The target is the bacterial large ribosomal subunit protein uL24.

Target sequence: MSIPRIKKGDTVAAIAGVNAGKSGKVLQVVPAKGRVLVEGVNLGKKTLRKTQDTPQGGIVEKEKPMALSNVLLYCPECKKGVRTGRAQDGERRTRKCKSCGHAFDS

Starting antibody Fv, numbered sequentially along each chain: VH: QVQLQESGPGLVAPSQSLSITCTVSGFSLTSYNVNWVRQPPGKGLEWLGMILHDGNTLYNSALKSRLSISKDNSKSQVFLKMNSLHTDDTARYYCARLTSSPDHYWGQGTTVTVSS VL: DIVLTQSPASLSASVGETVTITCRASGNVFDFLAWYQQKQGKSPQLLVYYADFLADGVPSRFSGSGSGTQYSLKINSLQPDDFGSYYCQHLFQGDTFGGGTKLEIK

All structures and effects described here are predictions from a structural model, plausible but untested by experiment.

## Mutant 1

The starting design, which serves as the template, receives light F30Y and D95Y. Light F30 in CDR-L1 lies against target T11, S23, G24 and K25, while light D95 in CDR-L3 forms a salt bridge with target K79. Predicted binding is much weaker, and the template is kept. The mutant cannot be placed reliably on the target. Losing the charge pair is a plausible cause, although the added hydroxyl at light 30 may also fit poorly.

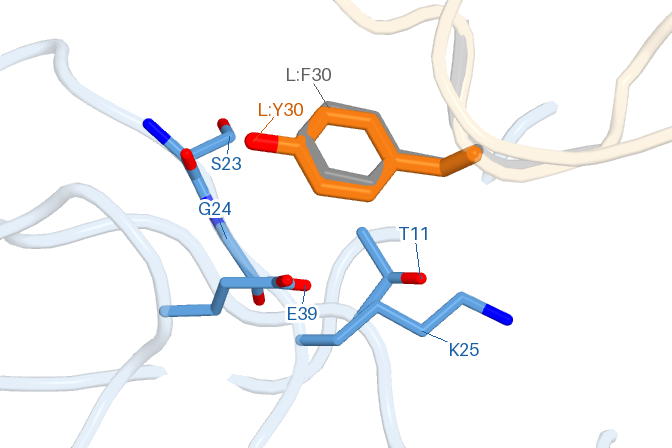
Light F30Y overlaid on the template pose near target T11, S23, G24, K25 and E39, with the old side chain gray, the new one orange and target residues blue. Throughout, dashed lines are the polar contacts of just the one model drawn; the text follows the consensus of the predictions, so the two can differ.

## Mutant 2

The substitutions are heavy S101K in CDR-H3, where serine makes no lasting contact, and light Q93L in CDR-L3, where glutamine grazes target G21, S23, Y74 and K79. The pair is predicted to stabilize the complex and enters the template. Heavy K101 rests against target H102 and hydrogen bonds to S106 and the backbone of A103. Light L93 finds no consistent partner, while light F32 gains contact with target T11. The reach of lysine toward the target's C-terminal loop offers a likely explanation, though neither substitution is tested alone.

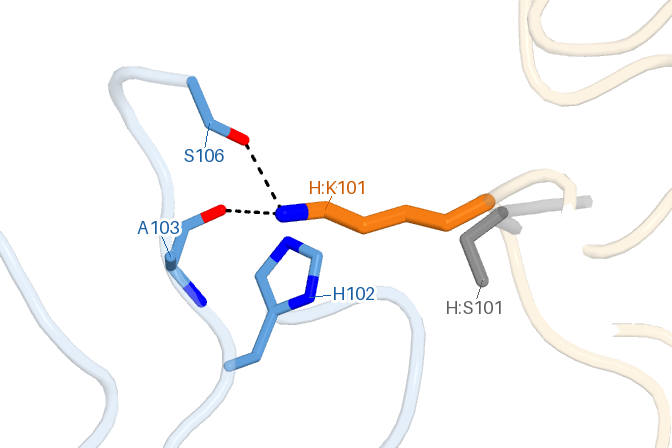
Heavy S101K with target H102, A103 and S106.

## Mutant 3

Heavy L98I alters a CDR-H3 residue that only brushes target E77, and light F32Y alters a CDR-L1 ring lying against target T11, Y74 and P76. This mutant ranks better and becomes the template. Heavy I98 remains marginal, and light Y32 keeps target Y74 and P76 but loses T11. An aromatic ring is well suited to stacking against tyrosine and proline, but both versions have one, so the contacts do not explain the gain.

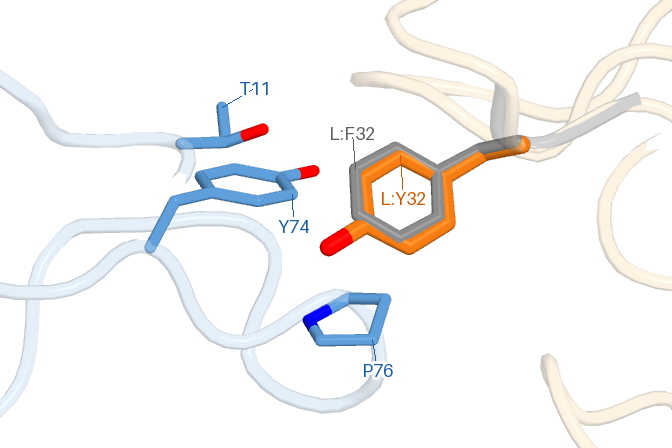
Light F32Y with target T11, Y74 and P76.

## Mutant 4

Tryptophan is introduced through heavy L58W and light F30W. Heavy L58 in CDR-H2 lies against target K79, and light F30 covers target T11, S23, G24 and K25. The calculation strongly disfavors the pair, and neither is retained. Heavy W58 still meets target K79, light W30 exchanges target S23 for E39, and light F92 gains a backbone hydrogen bond to target Y74. With the contacts largely preserved, the cause is unclear; one or both indoles may be too bulky.

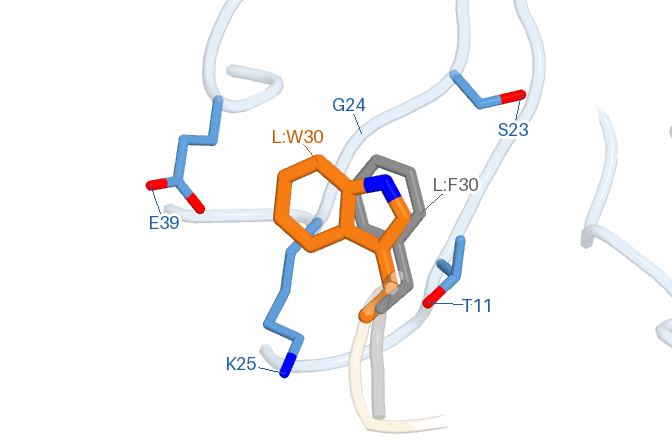
Light F30W with target T11, S23, G24, K25 and E39.

## Mutant 5

Heavy L52W replaces a CDR-H2 leucine in contact with target C78 and K79, and light F92S replaces a CDR-L3 ring resting on target Y74. Together they are predicted to destabilize the complex severely and are discarded. No dependable binding geometry emerges. Tryptophan may crowd the target loop, while serine would give up the aromatic contact.

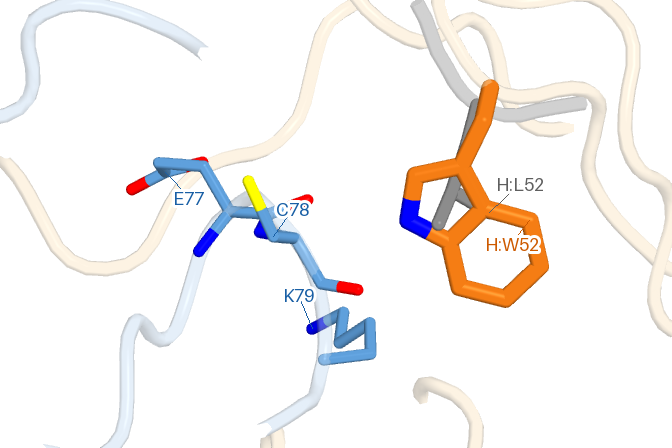
Heavy L52W overlaid on the template pose near target E77, C78 and K79.

## Mutant 6

Light L91S and G94I both fall in CDR-L3. Light L91 hydrogen bonds to target K79 through its backbone, and light G94 grazes the same lysine. The mutant ranks worse, so the template stands. The backbone bond survives, light I94 stays peripheral, and light F92 and L93 gain packing against target S23 and Y74, respectively. These contacts do not account for the decline, which may reflect less internal support for the antibody loop.

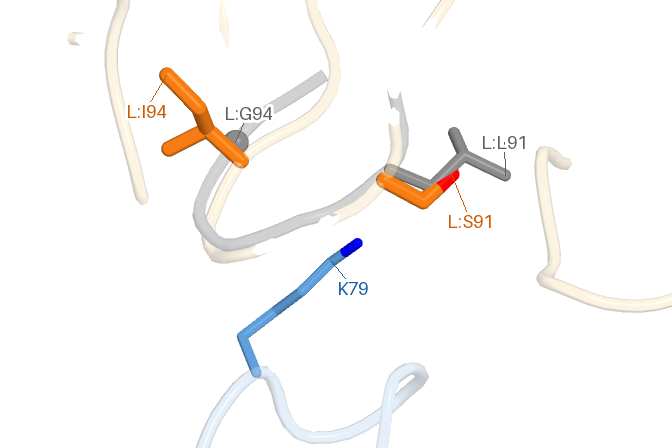
Light L91S and G94I with target K79.

## Mutant 7

This mutant combines heavy H53L with light Y32K. Heavy H53 in CDR-H2 sits against target C78, S99 and C100, and light Y32 against target Y74 and P76. Predicted binding is far weaker, and the pair is dropped. The placement of the antibody becomes uncertain. Both substitutions remove a ring, and a flexible, charged lysine seems a particularly poor match for the largely nonpolar tyrosine and proline surface.

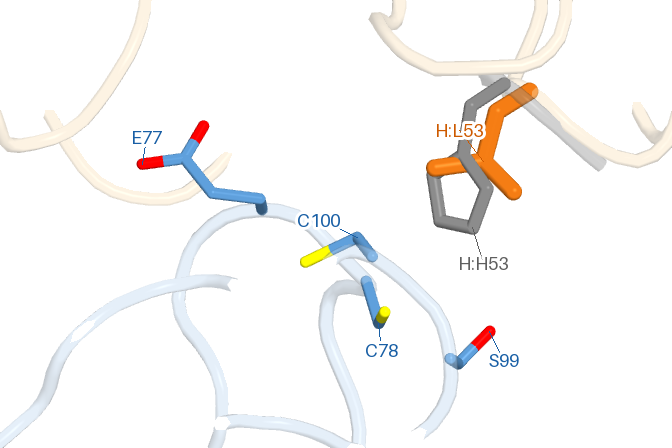
Heavy H53L overlaid on the template pose near target E77, C78, S99 and C100.

## Mutant 8

Light F30M changes the ring over target T11, S23, G24 and K25. Light L93F changes a residue whose backbone, in the current template, hydrogen bonds to target Y74. Predicted binding is essentially unchanged, and the template is kept. Light M30 retains all of those neighbors except S23, while light F93 has no lasting contact. Methionine is probably long and pliable enough to cover much the same strand surface as phenylalanine.

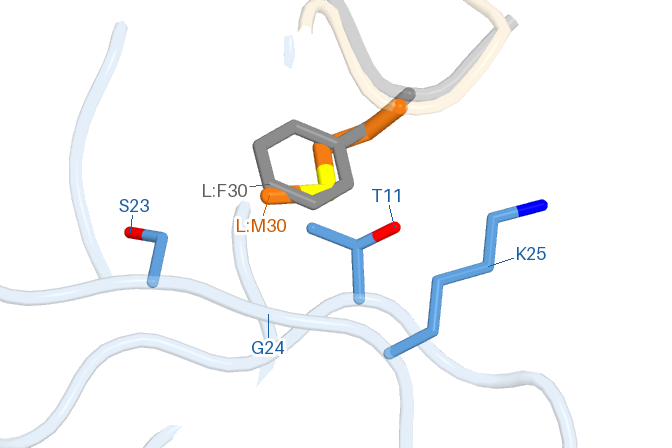
Light F30M with target T11, S23, G24 and K25.

## Mutant 9

Light F30V, at the same strand surface, is paired with light Y50F in CDR-L2, where tyrosine only skims target K25. The combination is predicted to impair binding greatly and is not adopted. Light V30 reaches only target T11 and G24, and light F50 has no consistent partner, although light Y32 and F92 pick up target T11 and S23, respectively. Valine may be too short to span the patch, but the missing hydroxyl at light 50 could also matter.

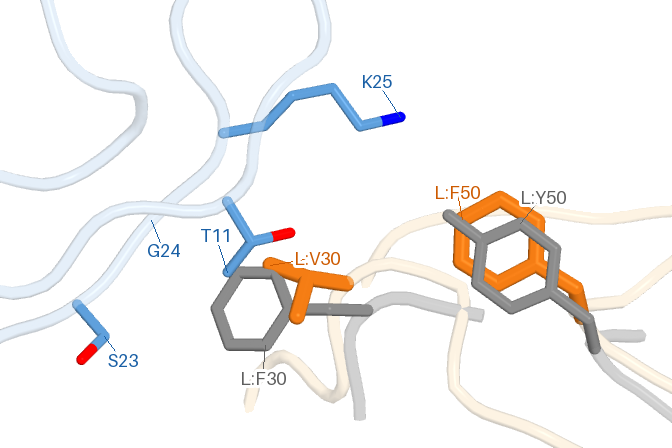
Light F30V and Y50F with target T11, S23, G24 and K25.

## Mutant 10

The substitutions are heavy H53V and S100G. Heavy H53 contacts target C78, S99 and C100. Heavy S100 in CDR-H3 lies against target P76 and hydrogen bonds to E77 through both backbone and side chain. The mutant ranks far worse and is set aside. Its binding mode is poorly defined. Glycine removes the hydroxyl that holds the glutamate and may loosen the loop, while valine may fall short of the cysteines.

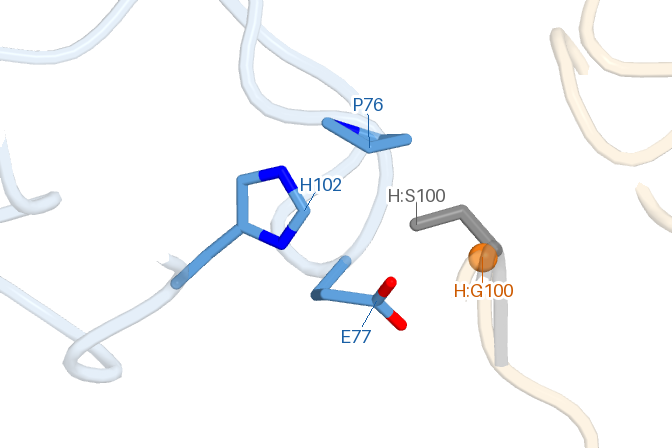
Heavy S100G overlaid on the template pose near target P76, E77 and H102.

## Mutant 11

Heavy L52P and light L91R alter two neighbors of target K79. Heavy L52 rests on it and on target C78, and light L91 binds it through the backbone. The pair is heavily disfavored by the calculation, leaving the template intact. Heavy P52 makes no lasting contact, heavy H53 loses target C78, and light Y32 gains target T11. Light R91 keeps the backbone bond but brings a positive charge close to target K79. Charge repulsion and distortion of CDR-H2 by proline are both plausible causes.

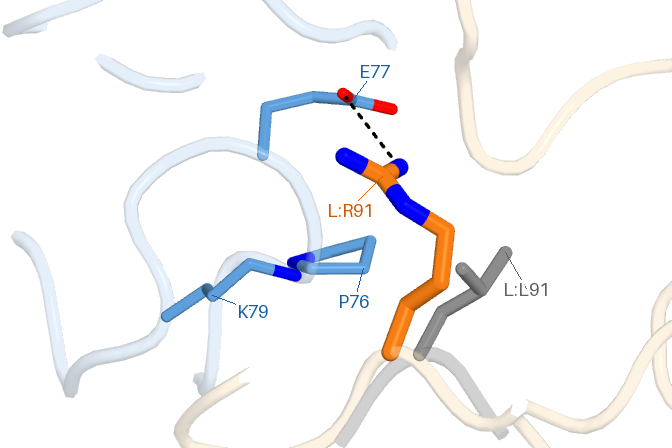
Light L91R with target P76, E77 and K79.

## Mutant 12

Light D52S changes a CDR-L2 residue with no regular target contact, and light G94T changes the glycine that grazes target K79. The substitutions are predicted to improve binding, and both join the template. Neither new residue engages the target appreciably. Elsewhere, light F92 gains target S23 and heavy L52 loses target K79. The contacts leave the improvement unexplained, and it may arise indirectly from loop shape.

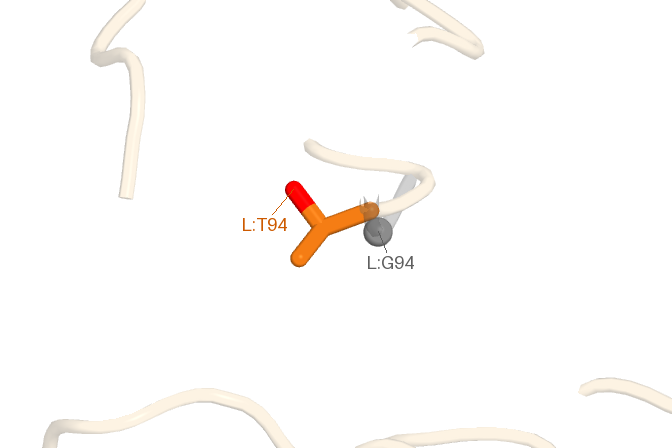
Close-up of light G94T, with no target residue near enough to be drawn.

## Mutant 13

Heavy N33I replaces a CDR-H1 asparagine that hydrogen bonds to the backbone of target E77, and heavy I98M replaces a residue that brushes the same glutamate. Predicted binding is weaker, so neither is carried forward. Heavy I33 packs against target E77 and K79, heavy M98 remains marginal, and heavy H53 gains a hydrogen bond to target S99. Isoleucine cannot form the original hydrogen bond, and its packing may not compensate for leaving a backbone group unpaired.

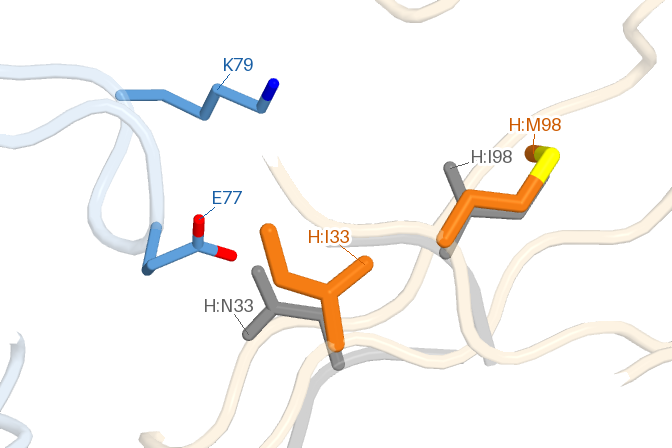
Heavy N33I and I98M with target E77 and K79.

## Mutant 14

Heavy H53L, at the position facing target C78, S99 and C100, is now combined with light D31S in CDR-L1, where aspartate forms a salt bridge with target K25. The mutant ranks about level with the template, which is retained. Heavy L53 touches only target C100, light S31 loses the salt bridge, and heavy L52 loses target C78. These contacts therefore appear dispensable in this setting. The result also casts suspicion on light Y32K in mutant 7, although the templates differ.

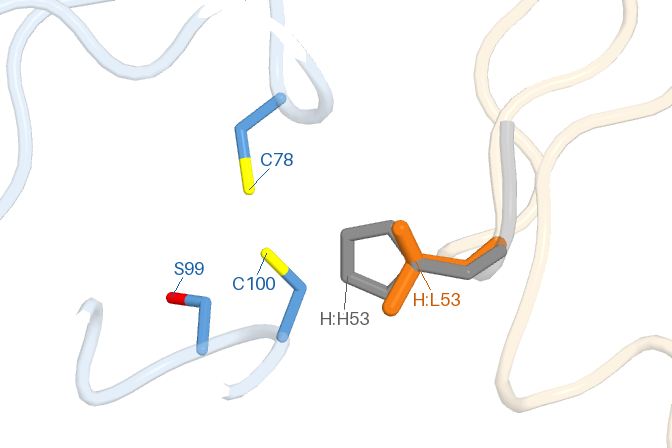
Heavy H53L with target C78, S99 and C100.

## Mutant 15

Heavy H53F changes the same histidine, and heavy K101S restores the starting serine in place of the lysine that engages target H102, A103 and S106. The calculation predicts a much less stable complex, and the template stays. No reliable arrangement of the partners is found. Serine is probably too short to maintain the lysine's hydrogen bonds, in keeping with mutant 2, but phenylalanine may also fit badly beside the cysteines.

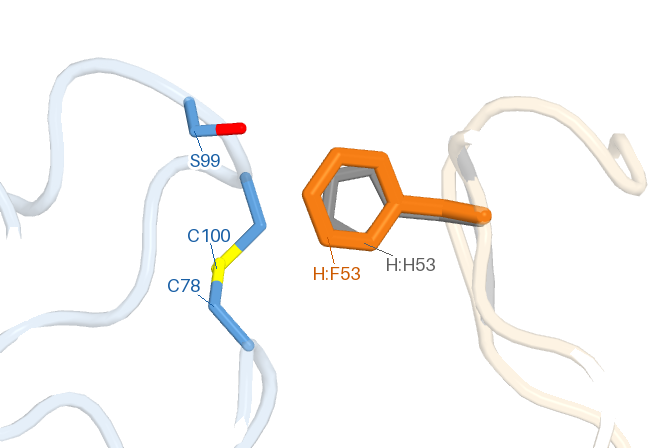
Heavy H53F overlaid on the template pose near target C78, S99 and C100.

## Mutant 16

Light D31W and D95Y replace the aspartates paired with target K25 and K79, respectively. The mutant ranks much worse and is not kept. Light W31 lies along target K25, and light Y95 both packs against and hydrogen bonds to target K79. Heavy H53 loses target S99, and light F92 loses target S23. Since serine is tolerated at light 31, the likelier causes are the bulk of tryptophan or the lost charge at light 95, which mutant 1 shares.

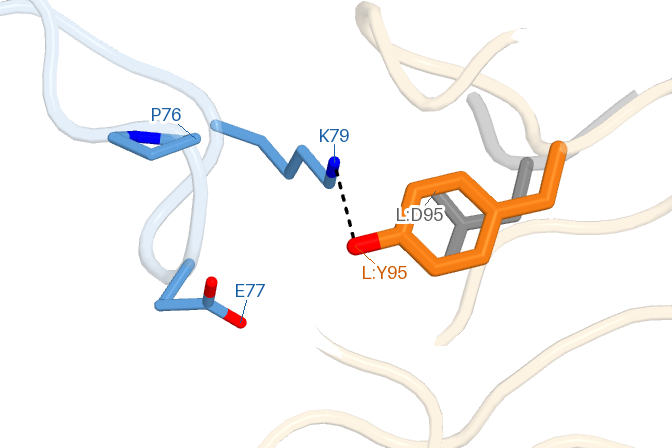
Light D95Y with target P76, E77 and K79.

## Final design and target preferences

The best design is mutant 12, which ranks far better than the start. It carries heavy L98I and S101K with light F32Y, D52S, Q93L and G94T, and its interface is predicted with confidence.

Final sequence: VH: QVQLQESGPGLVAPSQSLSITCTVSGFSLTSYNVNWVRQPPGKGLEWLGMILHDGNTLYNSALKSRLSISKDNSKSQVFLKMNSLHTDDTARYYCARITSKPDHYWGQGTTVTVSS VL: DIVLTQSPASLSASVGETVTITCRASGNVFDYLAWYQQKQGKSPQLLVYYASFLADGVPSRFSGSGSGTQYSLKINSLQPDDFGSYYCQHLFLTDTFGGGTKLEIK

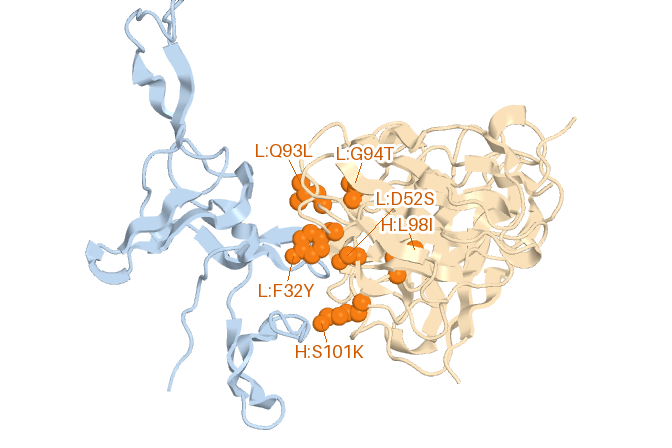
The final complex, with the target pale blue, the antibody pale orange and side chains that differ from the start as orange spheres.

Because substitutions come in pairs, preferences at single positions are inferences. The predictions favor an interface centered on target Y74 through K79. Target E77 takes hydrogen bonds from polar heavy N33 and S100. Target K79 is best met by acidic light D95, the backbone of light L91, and nonpolar heavy M50 and L58. Aromatic light Y32 and F92 suit the surface around target Y74 and P76, and heavy L52 and H53 cover the nearby cysteines, with leucine tolerated at heavy 53.

At the edges, the predictions favor a long hydrogen bond donor, lysine, at heavy 101 to reach target H102, A103 and S106. Phenylalanine or methionine suits light 30 over the strand surface around target G24, whereas the salt bridge from light D31 appears optional. Changes to avoid are a positive charge beside target K79, loss of the acid at light 95, loss of the polar groups holding target E77, proline at heavy 52, and tryptophan in place of existing contact residues.